Scientist: The target is the HTH-type transcriptional regulator SarZ from Bacillota: MDYSLLAGQLLNVQANLLQVPAYQQLSKMVRGELFVLNYLATHETAIHPKELSKKMAVSTARITSLLHHMEEKGLIARSSDLSDNRQIFVRLTENGVNAIQKARAEVISRVSSLLEALGPEDAREYIRIQEKILDNFLGNS

The starting minibinder is: MSFADQVFALGDKLMKRAFAAKRASKDETVKQKLENLADKIFEIQEAINDNEDNDAFLRAARTQLLKYRKQIEALE

Predicted structure:
Amino acid sequence: MDYSLLAGQLLNVQANLLQVPAYQQLSKMVRGELFVLNYLATHETAIHPKELSKKMAVSTARITSLLHHMEEKGLIARSSDLSDNRQIFVRLTENGVNAIQKARAEVISRVSSLLEALGPEDAREYIRIQEKILDNFLGNS
Amino acid sequence: MSFADQVFALGDKLMKRAFAAKRASKDETVKQKLENLADKIFEIQEAINDNEDNDAFLRAARTQLLKYRKQIEALE
């Protein structure tokens, strides 16, 4: 059992997986505009830009640019904290909700096609392995 | 500031300029072209996050942003 050899094999596989449509769609959901839309859609509380900076691992200046771009496109809106005027909250607009719903539907379609191509046994095993990785690195034990 | 930060900031300046020109225009075709340019600028900015230390990418990104600047100027 040589984990260095297996890591080399995984590196080669990962380099080619970037060409698979399901992985391309999944990668869009974890960064940039779609990450913000998805985060706001799955959390009912507004969020401060500084918190997004930490979650996305980009500078606050770049988060400010991202939010400005999304606001100009009508995808998000800002509101003030009524109890503390120094805090700004970001929320989805109706157009923002529609945009993330469309993006999520496309991801589900692409991932469903991938899982169907694997077949039911391998699809279940793929999910099980992904969950095992999360359990080992997110401290669920 | 890093080179990546400088190229990113150029994108910010141009994106704000494009949206300002969009708000000032009365021509719906011009407004759409300016929004498309802002979206292209934003795509470059997102790619900078994955290419912070890639000088060849950053030089190409800056060159492309300067071409977008000329297109914005033509629409103002």
């Amino acid at each position: 059992m040589d984990y260095s050899l297996l890591a080399g094999q995984l590196l080669n596989v990962q380099a080619n997986l970037l060409q698979v449509p399901a992985y391309q769609q999944l990668s869009k959901m974890v960064r940039g505009e779609l990450f913000v839309l998805n985060y706001l859609a799955t959390h009912e509380t507004a969020i401060h830009p500084k918190e997004l900076s930490k979650k996305m691992a980009v500078s606050t200046a770049r988060i400010t640019s991202l939010l400005h771009h999304m606001e100009e496109k009508g995808l998000i809106a800002r509101s003030s904290d009524l109890s503390d005027n120094r805090q700004i909250f970001v929320r989805l607009t109706e157009n923002g909700v529609n945009a993330i719903q469309k993006a999520r539907a496309e991801v589900i379609s692409r991932v469903s096609s991938l899982l169907e191509a694997l077949g039911p046994e391998d699809a279940r095993e793929y999910i099980r392995i992904q969950e095992k990785i999360l359990d080992n690195f997110l401290g669920n034990s | 500031m890093s080179f990546a930060d400088q190229v990113f900031a150029l994108g910010d300046k141009l994106m704000k300029r494009a949206f300002a020109a969009k708000r000032a225009s009365k021509d719906e075709t011009v407004k759409q072209k300016l929004e498309n340019l802002a979206d292209k600028i934003f795509e470059i900015q997102e790619a900078i996050n994955d290419n912070e230390d890639n000088d060849a990418f950053l030089r190409a990104a800056r060159t492309q942003l300067l071409k977008y600047r000329k297109q914005i100027e033509a629409l103002e």

Colleague: All structures and binding outcomes here are computer predictions, not measurements.

Scientist: Does binding get worse or better with the binder mutations D39V and E52Q?

Colleague: Far worse, most likely, with no reliable pose. D39 in helix 2 had a hydrogen bond to target H69 and a salt bridge to target K73, while loop residue E52 paired with target R62. Both charges go together, so neither takes sole blame.

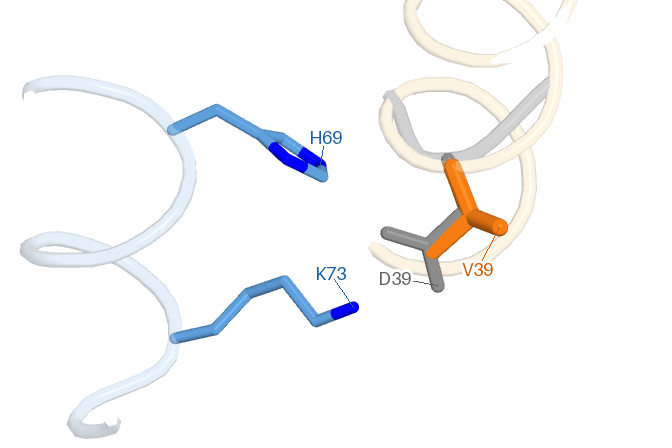
D39V, overlaid on the earlier pose, near H69 and K73, with the old side chain gray, the new one orange and target residues blue. Throughout, dashed lines are the polar contacts of just the one model drawn; the description keeps to bonds found in a majority of the models.

Scientist: Do F19G and F42P compromise binding?

Colleague: Yes, severely: the prediction finds no convincing placement. F19 in helix 1 rested against target H69 and E72, and F42 in helix 2 against target L66 and H69. Both rings disappear, and glycine and proline may also destabilize the helices.

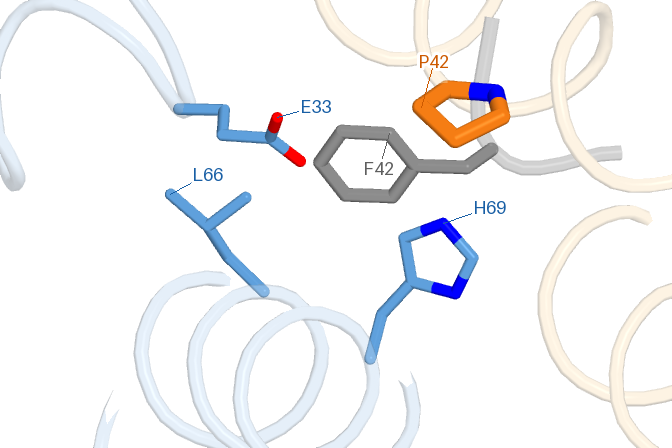
F42P near target E33, L66 and H69.

Scientist: Is F42H an upgrade or a downgrade?

Colleague: A predicted upgrade, and it becomes the current lead. Histidine touches target L66 and H69 just as phenylalanine did, so the contacts don't explain the gain. A smaller, polar ring may suit this partly polar patch.

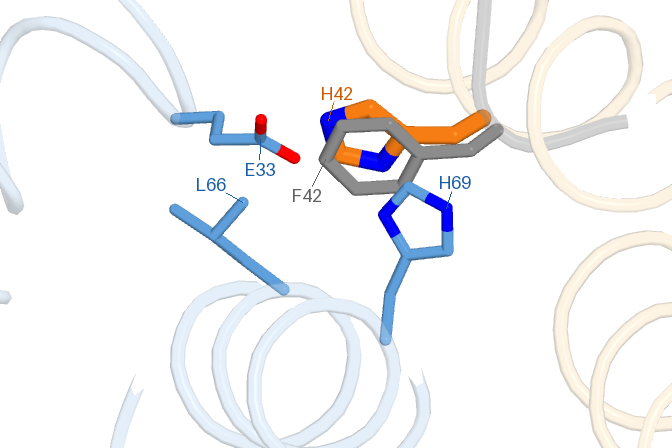
F42H near target E33, L66 and H69.

Scientist: Is binding lost with D12E?

Colleague: Predicted binding does decline. D12 in helix 1 hydrogen-bonds to target S65, whereas glutamate only leans against it, perhaps being too long to align for the bond.

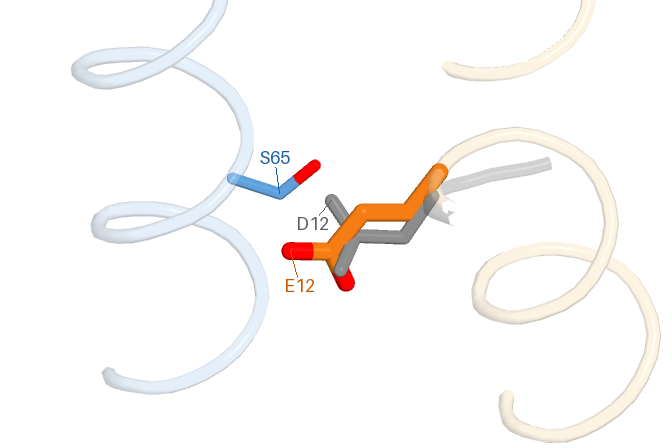
D12E beside target S65.

Scientist: Do F8H, F19M and E35N make binding worse or better?

Colleague: Much worse, most likely, and the pose becomes uncertain. F8 in helix 1 lay against target R62 and S65, F19 covered target H69, E72 and K73, and E35 in helix 2 grazed that lysine. Poorer aromatic packing is plausible, but the three effects can't be separated.

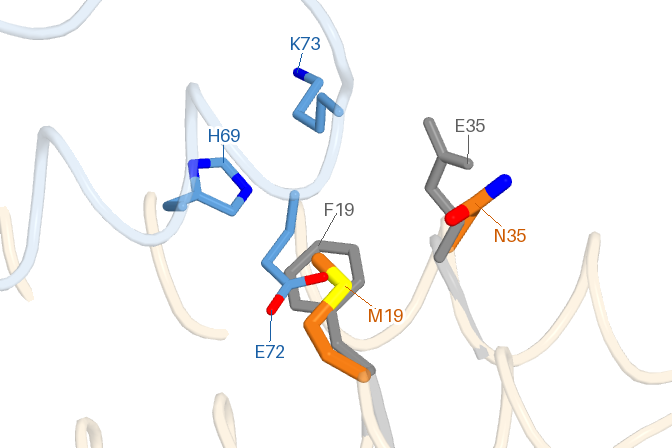
F19M and E35N, overlaid on the earlier pose, near target H69, E72 and K73.

Scientist: Do F8Y, D12S and Q45E compromise binding?

Colleague: No, they're a predicted improvement, and all three join the current lead. Y8 keeps the ring's packing and adds a hydrogen bond to the backbone of target R62. S12 preserves the bond to target S65, and E45 in helix 2 bonds to it too, where glutamine only brushed it. Binder M15 also gains contact with that serine. The added bonds may help, though no mutation is isolated.

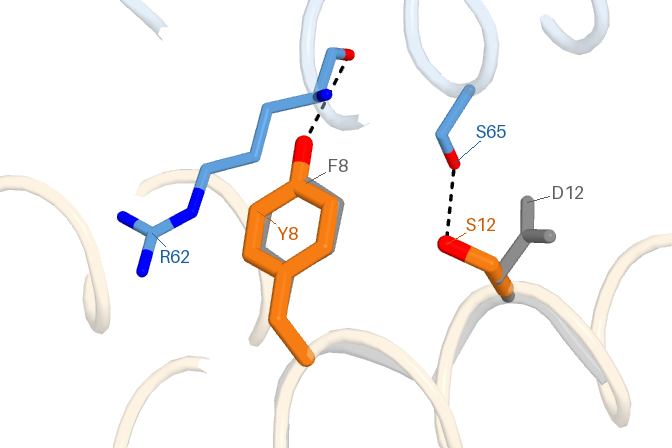
F8Y and D12S near target R62 and S65.

Scientist: Are E28P and E46Q an upgrade or a downgrade?

Colleague: An upgrade in the model, so both are carried forward. Both lie in helix 2: position 28 stays off the target, and 46 still just skims target G32 and L66. Binder H42 gains packing against target E33, while Y8 loses its backbone bond. Removing negative charge near the target's E33 might help, but the contacts don't settle it.

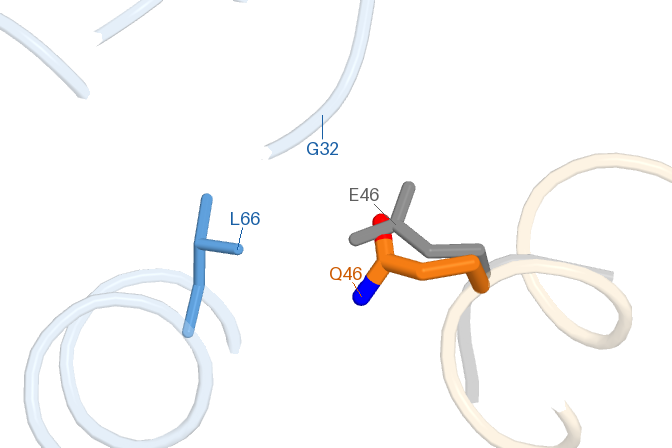
E46Q near target G32 and L66.

Scientist: Is binding lost with A4V, R23M and Q46L?

Colleague: Predicted binding falls steeply, leaving no dependable pose. R23 in helix 1 had a salt bridge to target E72, which methionine cannot make. A4 only grazed target R62, and Q46 target G32 and L66. The missing bridge is one suspect, and the added hydrophobic bulk another.

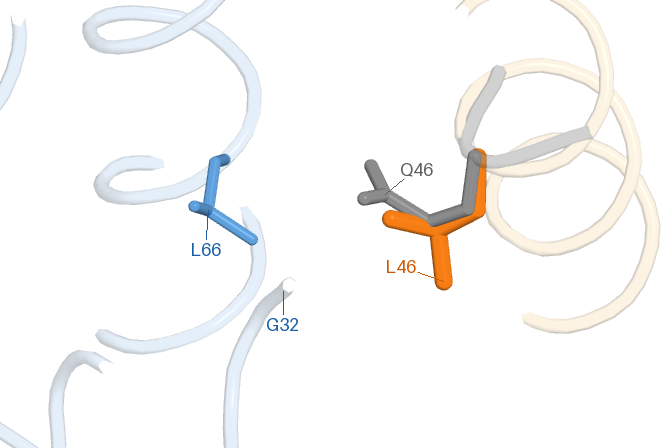
Q46L, overlaid on the earlier pose, near target G32 and L66.

Scientist: Is binding worse or better with E35L?

Colleague: Worse, most likely. In the current lead, E35 forms a salt bridge with target K73, and leucine merely packs against it. Binder Q46 and N49 gain packing on target G32 and V58, respectively, apparently too little to replace the charge pair.

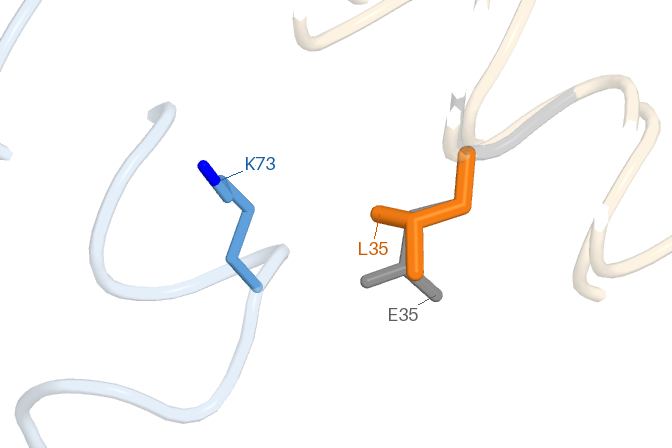
E35L beside target K73, with the old binder overlaid on the new pose.

Scientist: Does E35V compromise binding?

Colleague: Yes, badly, in the prediction. Valine has no lasting contact with the target, and binder D39 stops packing on target K73, although F19 starts to. Valine is shorter than leucine and less comfortable in a helix, which may explain the larger drop.

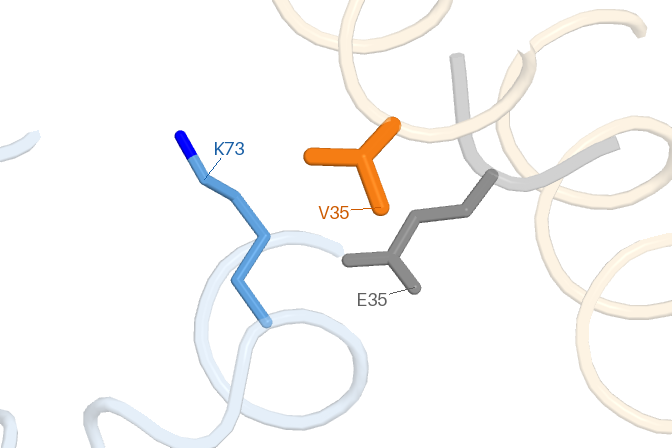
E35V near target K73.

Scientist: Is K16R an upgrade or a downgrade?

Colleague: Neither; it's a predicted sideways move, and K16 stays. Both long, positive side chains reach from helix 1 to lie against target H68.

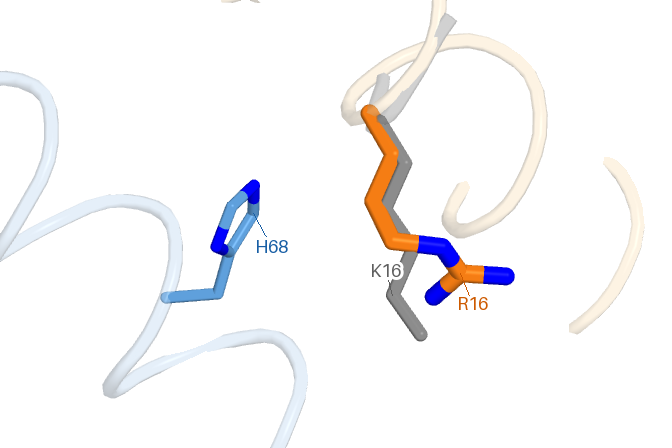
K16R beside target H68.

Scientist: Is binding lost with Y8F and D39L?

Colleague: Yes, predicted binding drops sharply, with no trustworthy pose. Y8 packed on target R62, and phenylalanine did so in earlier designs. That casts more suspicion on D39L, since leucine can neither hydrogen-bond to target H69 nor pair with K73's charge.

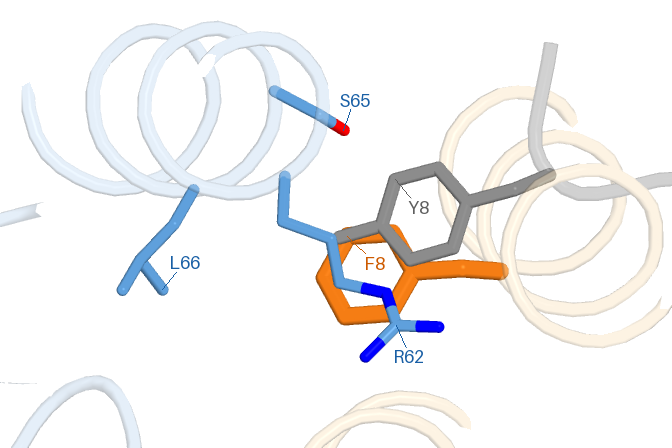
Y8F near target R62, S65 and L66.

Scientist: Do Y8F and F19Y make binding worse or better?

Colleague: Worse, most likely. F8 rests on target R62 and S65, and Y19 keeps its packing while adding a hydrogen bond to target H69. But binder E35 loses its bridge to target K73, D39 its packing there, and H42 its contact with target E33. Those losses may outweigh the new bond.

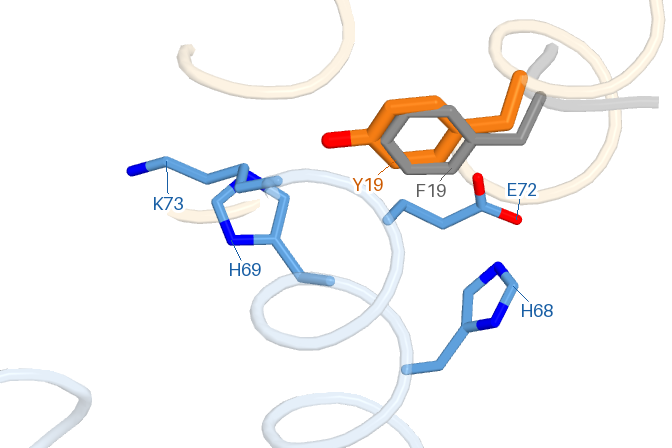
F19Y near target H68, H69, E72 and K73.

Scientist: Does M15R compromise binding?

Colleague: Yes, according to the model. M15 in helix 1 packs against target H69. Arginine keeps that and adds hydrogen bonds to target S65 and H68, while binder Y8 regains its backbone bond to target R62 and packing on S65. The contacts don't explain the decline; perhaps partly burying a charge costs more than the bonds repay.

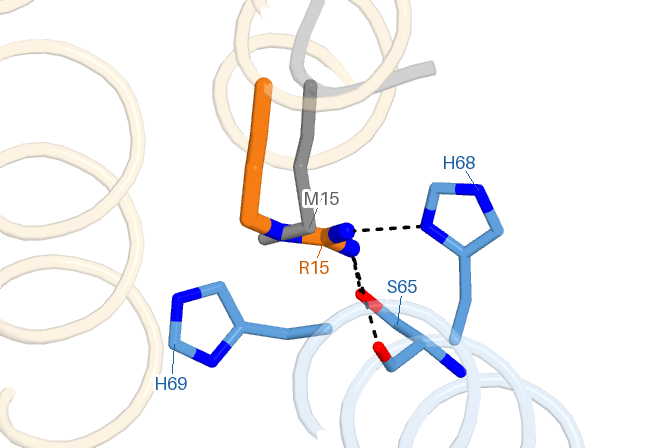
M15R near target S65, H68 and H69.

Scientist: Are K16S, R23H and A38T an upgrade or a downgrade?

Colleague: A predicted downgrade. Position 16 trades packing on target H68 for a hydrogen bond to H69, H23 hardly reaches target E72, and T38 in helix 2 loses alanine's faint touch on target H69. Binder S12, F19 and H42 gain contacts, but E35 loses its bridge to target K73, and D39 its bond to H69 and packing on K73. The two broken salt bridges may matter most.

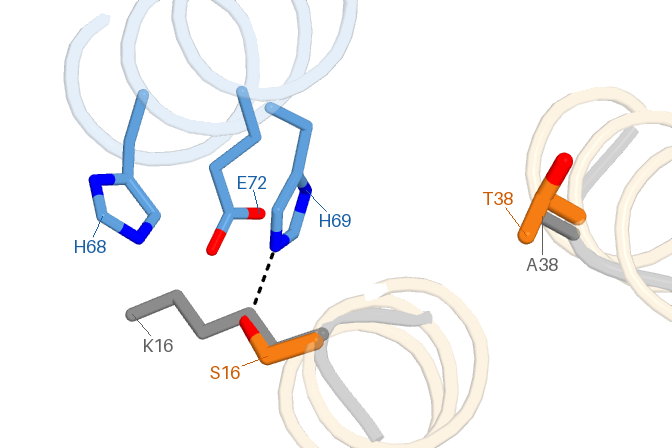
K16S and A38T near target H68, H69 and E72, with the old binder overlaid on the new pose.

Scientist: Is binding lost with D39K?

Colleague: Yes, the predicted loss is large, and no credible pose emerges. Aspartate engaged target H69 and K73, and lysine probably turns the attraction to K73 into repulsion. Every variant replacing D39 has fared very poorly, and here it is the only mutation.

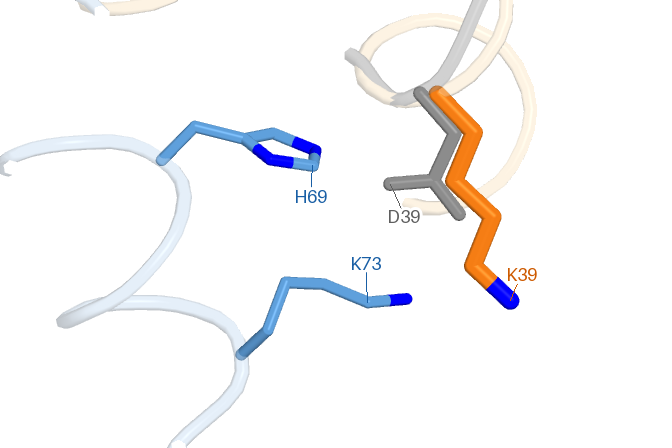
D39K, overlaid on the earlier pose, near target H69 and K73.

Scientist: Is binding worse or better with F19Y alone?

Colleague: Worse, most likely. Y19 keeps its packing, and both it and binder H42 gain hydrogen bonds to target H69, yet binder E35 and D39 lose their salt bridges to target K73. The hydroxyl seems to disturb that network even without Y8F.

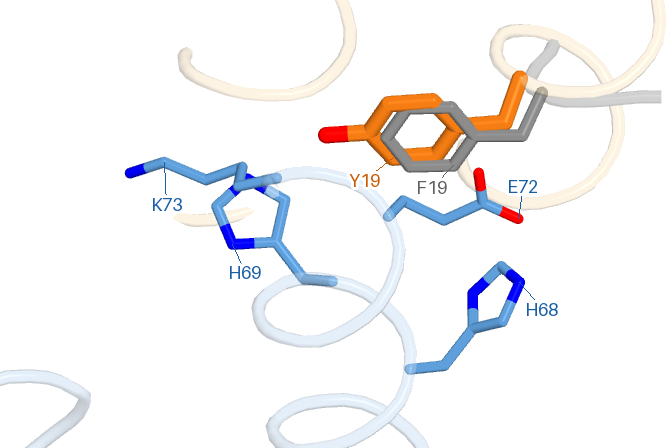
F19Y near target H68, H69, E72 and K73.

Scientist: Does Y8W compromise binding?

Colleague: Yes, heavily; the model can't place the binder with confidence. Tyrosine lay against target R62, and tryptophan's double ring may be too bulky there.

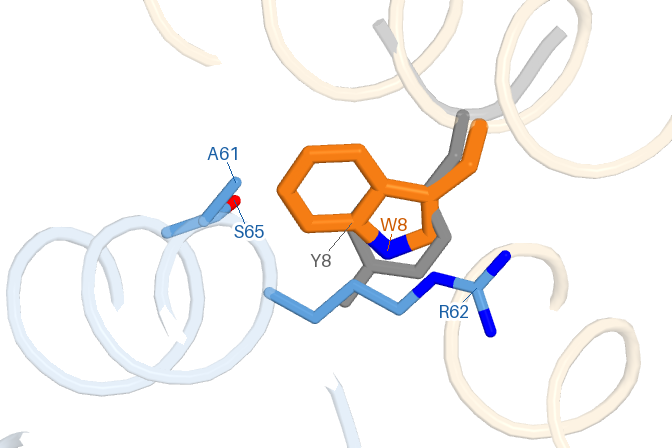
Y8W near target A61, R62 and S65.

Scientist: Is K16Y an upgrade or a downgrade?

Colleague: Neither, as predicted binding is about level, so K16 stays. Tyrosine keeps the packing on target H68 and reaches S65, while binder M15 also meets H68. Positive charge seems dispensable here.

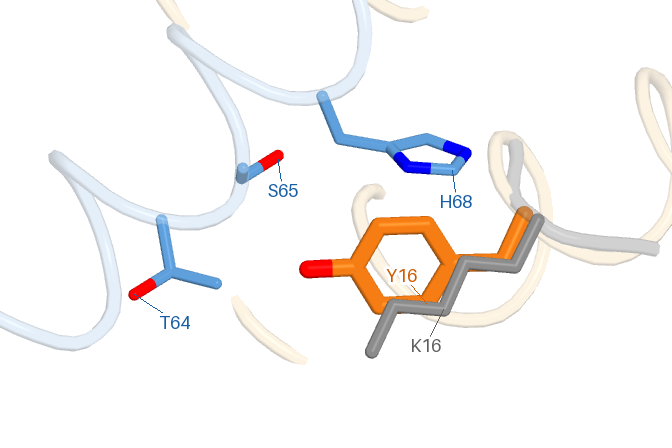
K16Y near target T64, S65 and H68.

Scientist: Which design is best overall?

Colleague: The one carrying F8Y, D12S, E28P, F42H, Q45E and E46Q. It is predicted to bind far better than the start, with a confidently modelled interface: MSFADQVYALGSKLMKRAFAAKRASKDPTVKQKLENLADKIHEIEQAINDNEDNDAFLRAARTQLLKYRKQIEALE

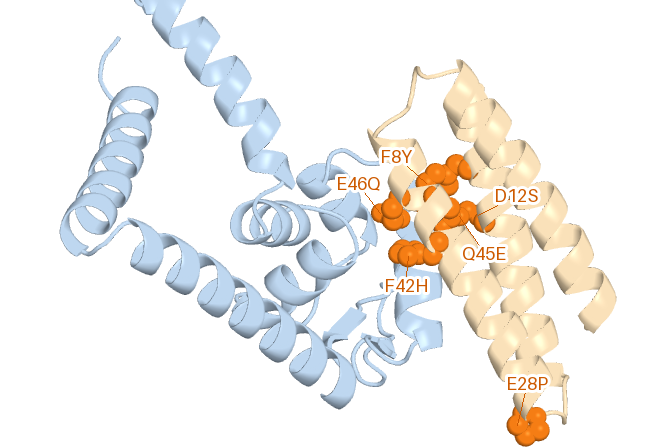
The final complex, with the target pale blue, the binder pale orange and side chains that differ from the start as orange spheres.

Scientist: What does this target want from a binder?

Colleague: The predictions favor packing along the target helix from R62 to K73, framed by complementary charges. Binder D39 and E35 pair with target K73, and R23 with target E72. Binder D5, N49 and E52 engage target R62, and D50 pairs with target R31, though none of these five supporting residues was changed alone.

In the binder's central patch, they favor tyrosine at 8, methionine at 15, phenylalanine at 19 and histidine at 42, with a short hydrogen-bonding residue at 12 and glutamate at 45 facing target S65. Position 16 accepts lysine, arginine or tyrosine against target H68.

They argue against removing the acids at 35 and 39, and against tryptophan at 8, glutamate at 12, arginine at 15 and tyrosine at 19. An extra hydrogen bond appears to be a poor trade when it costs the salt bridges to target K73.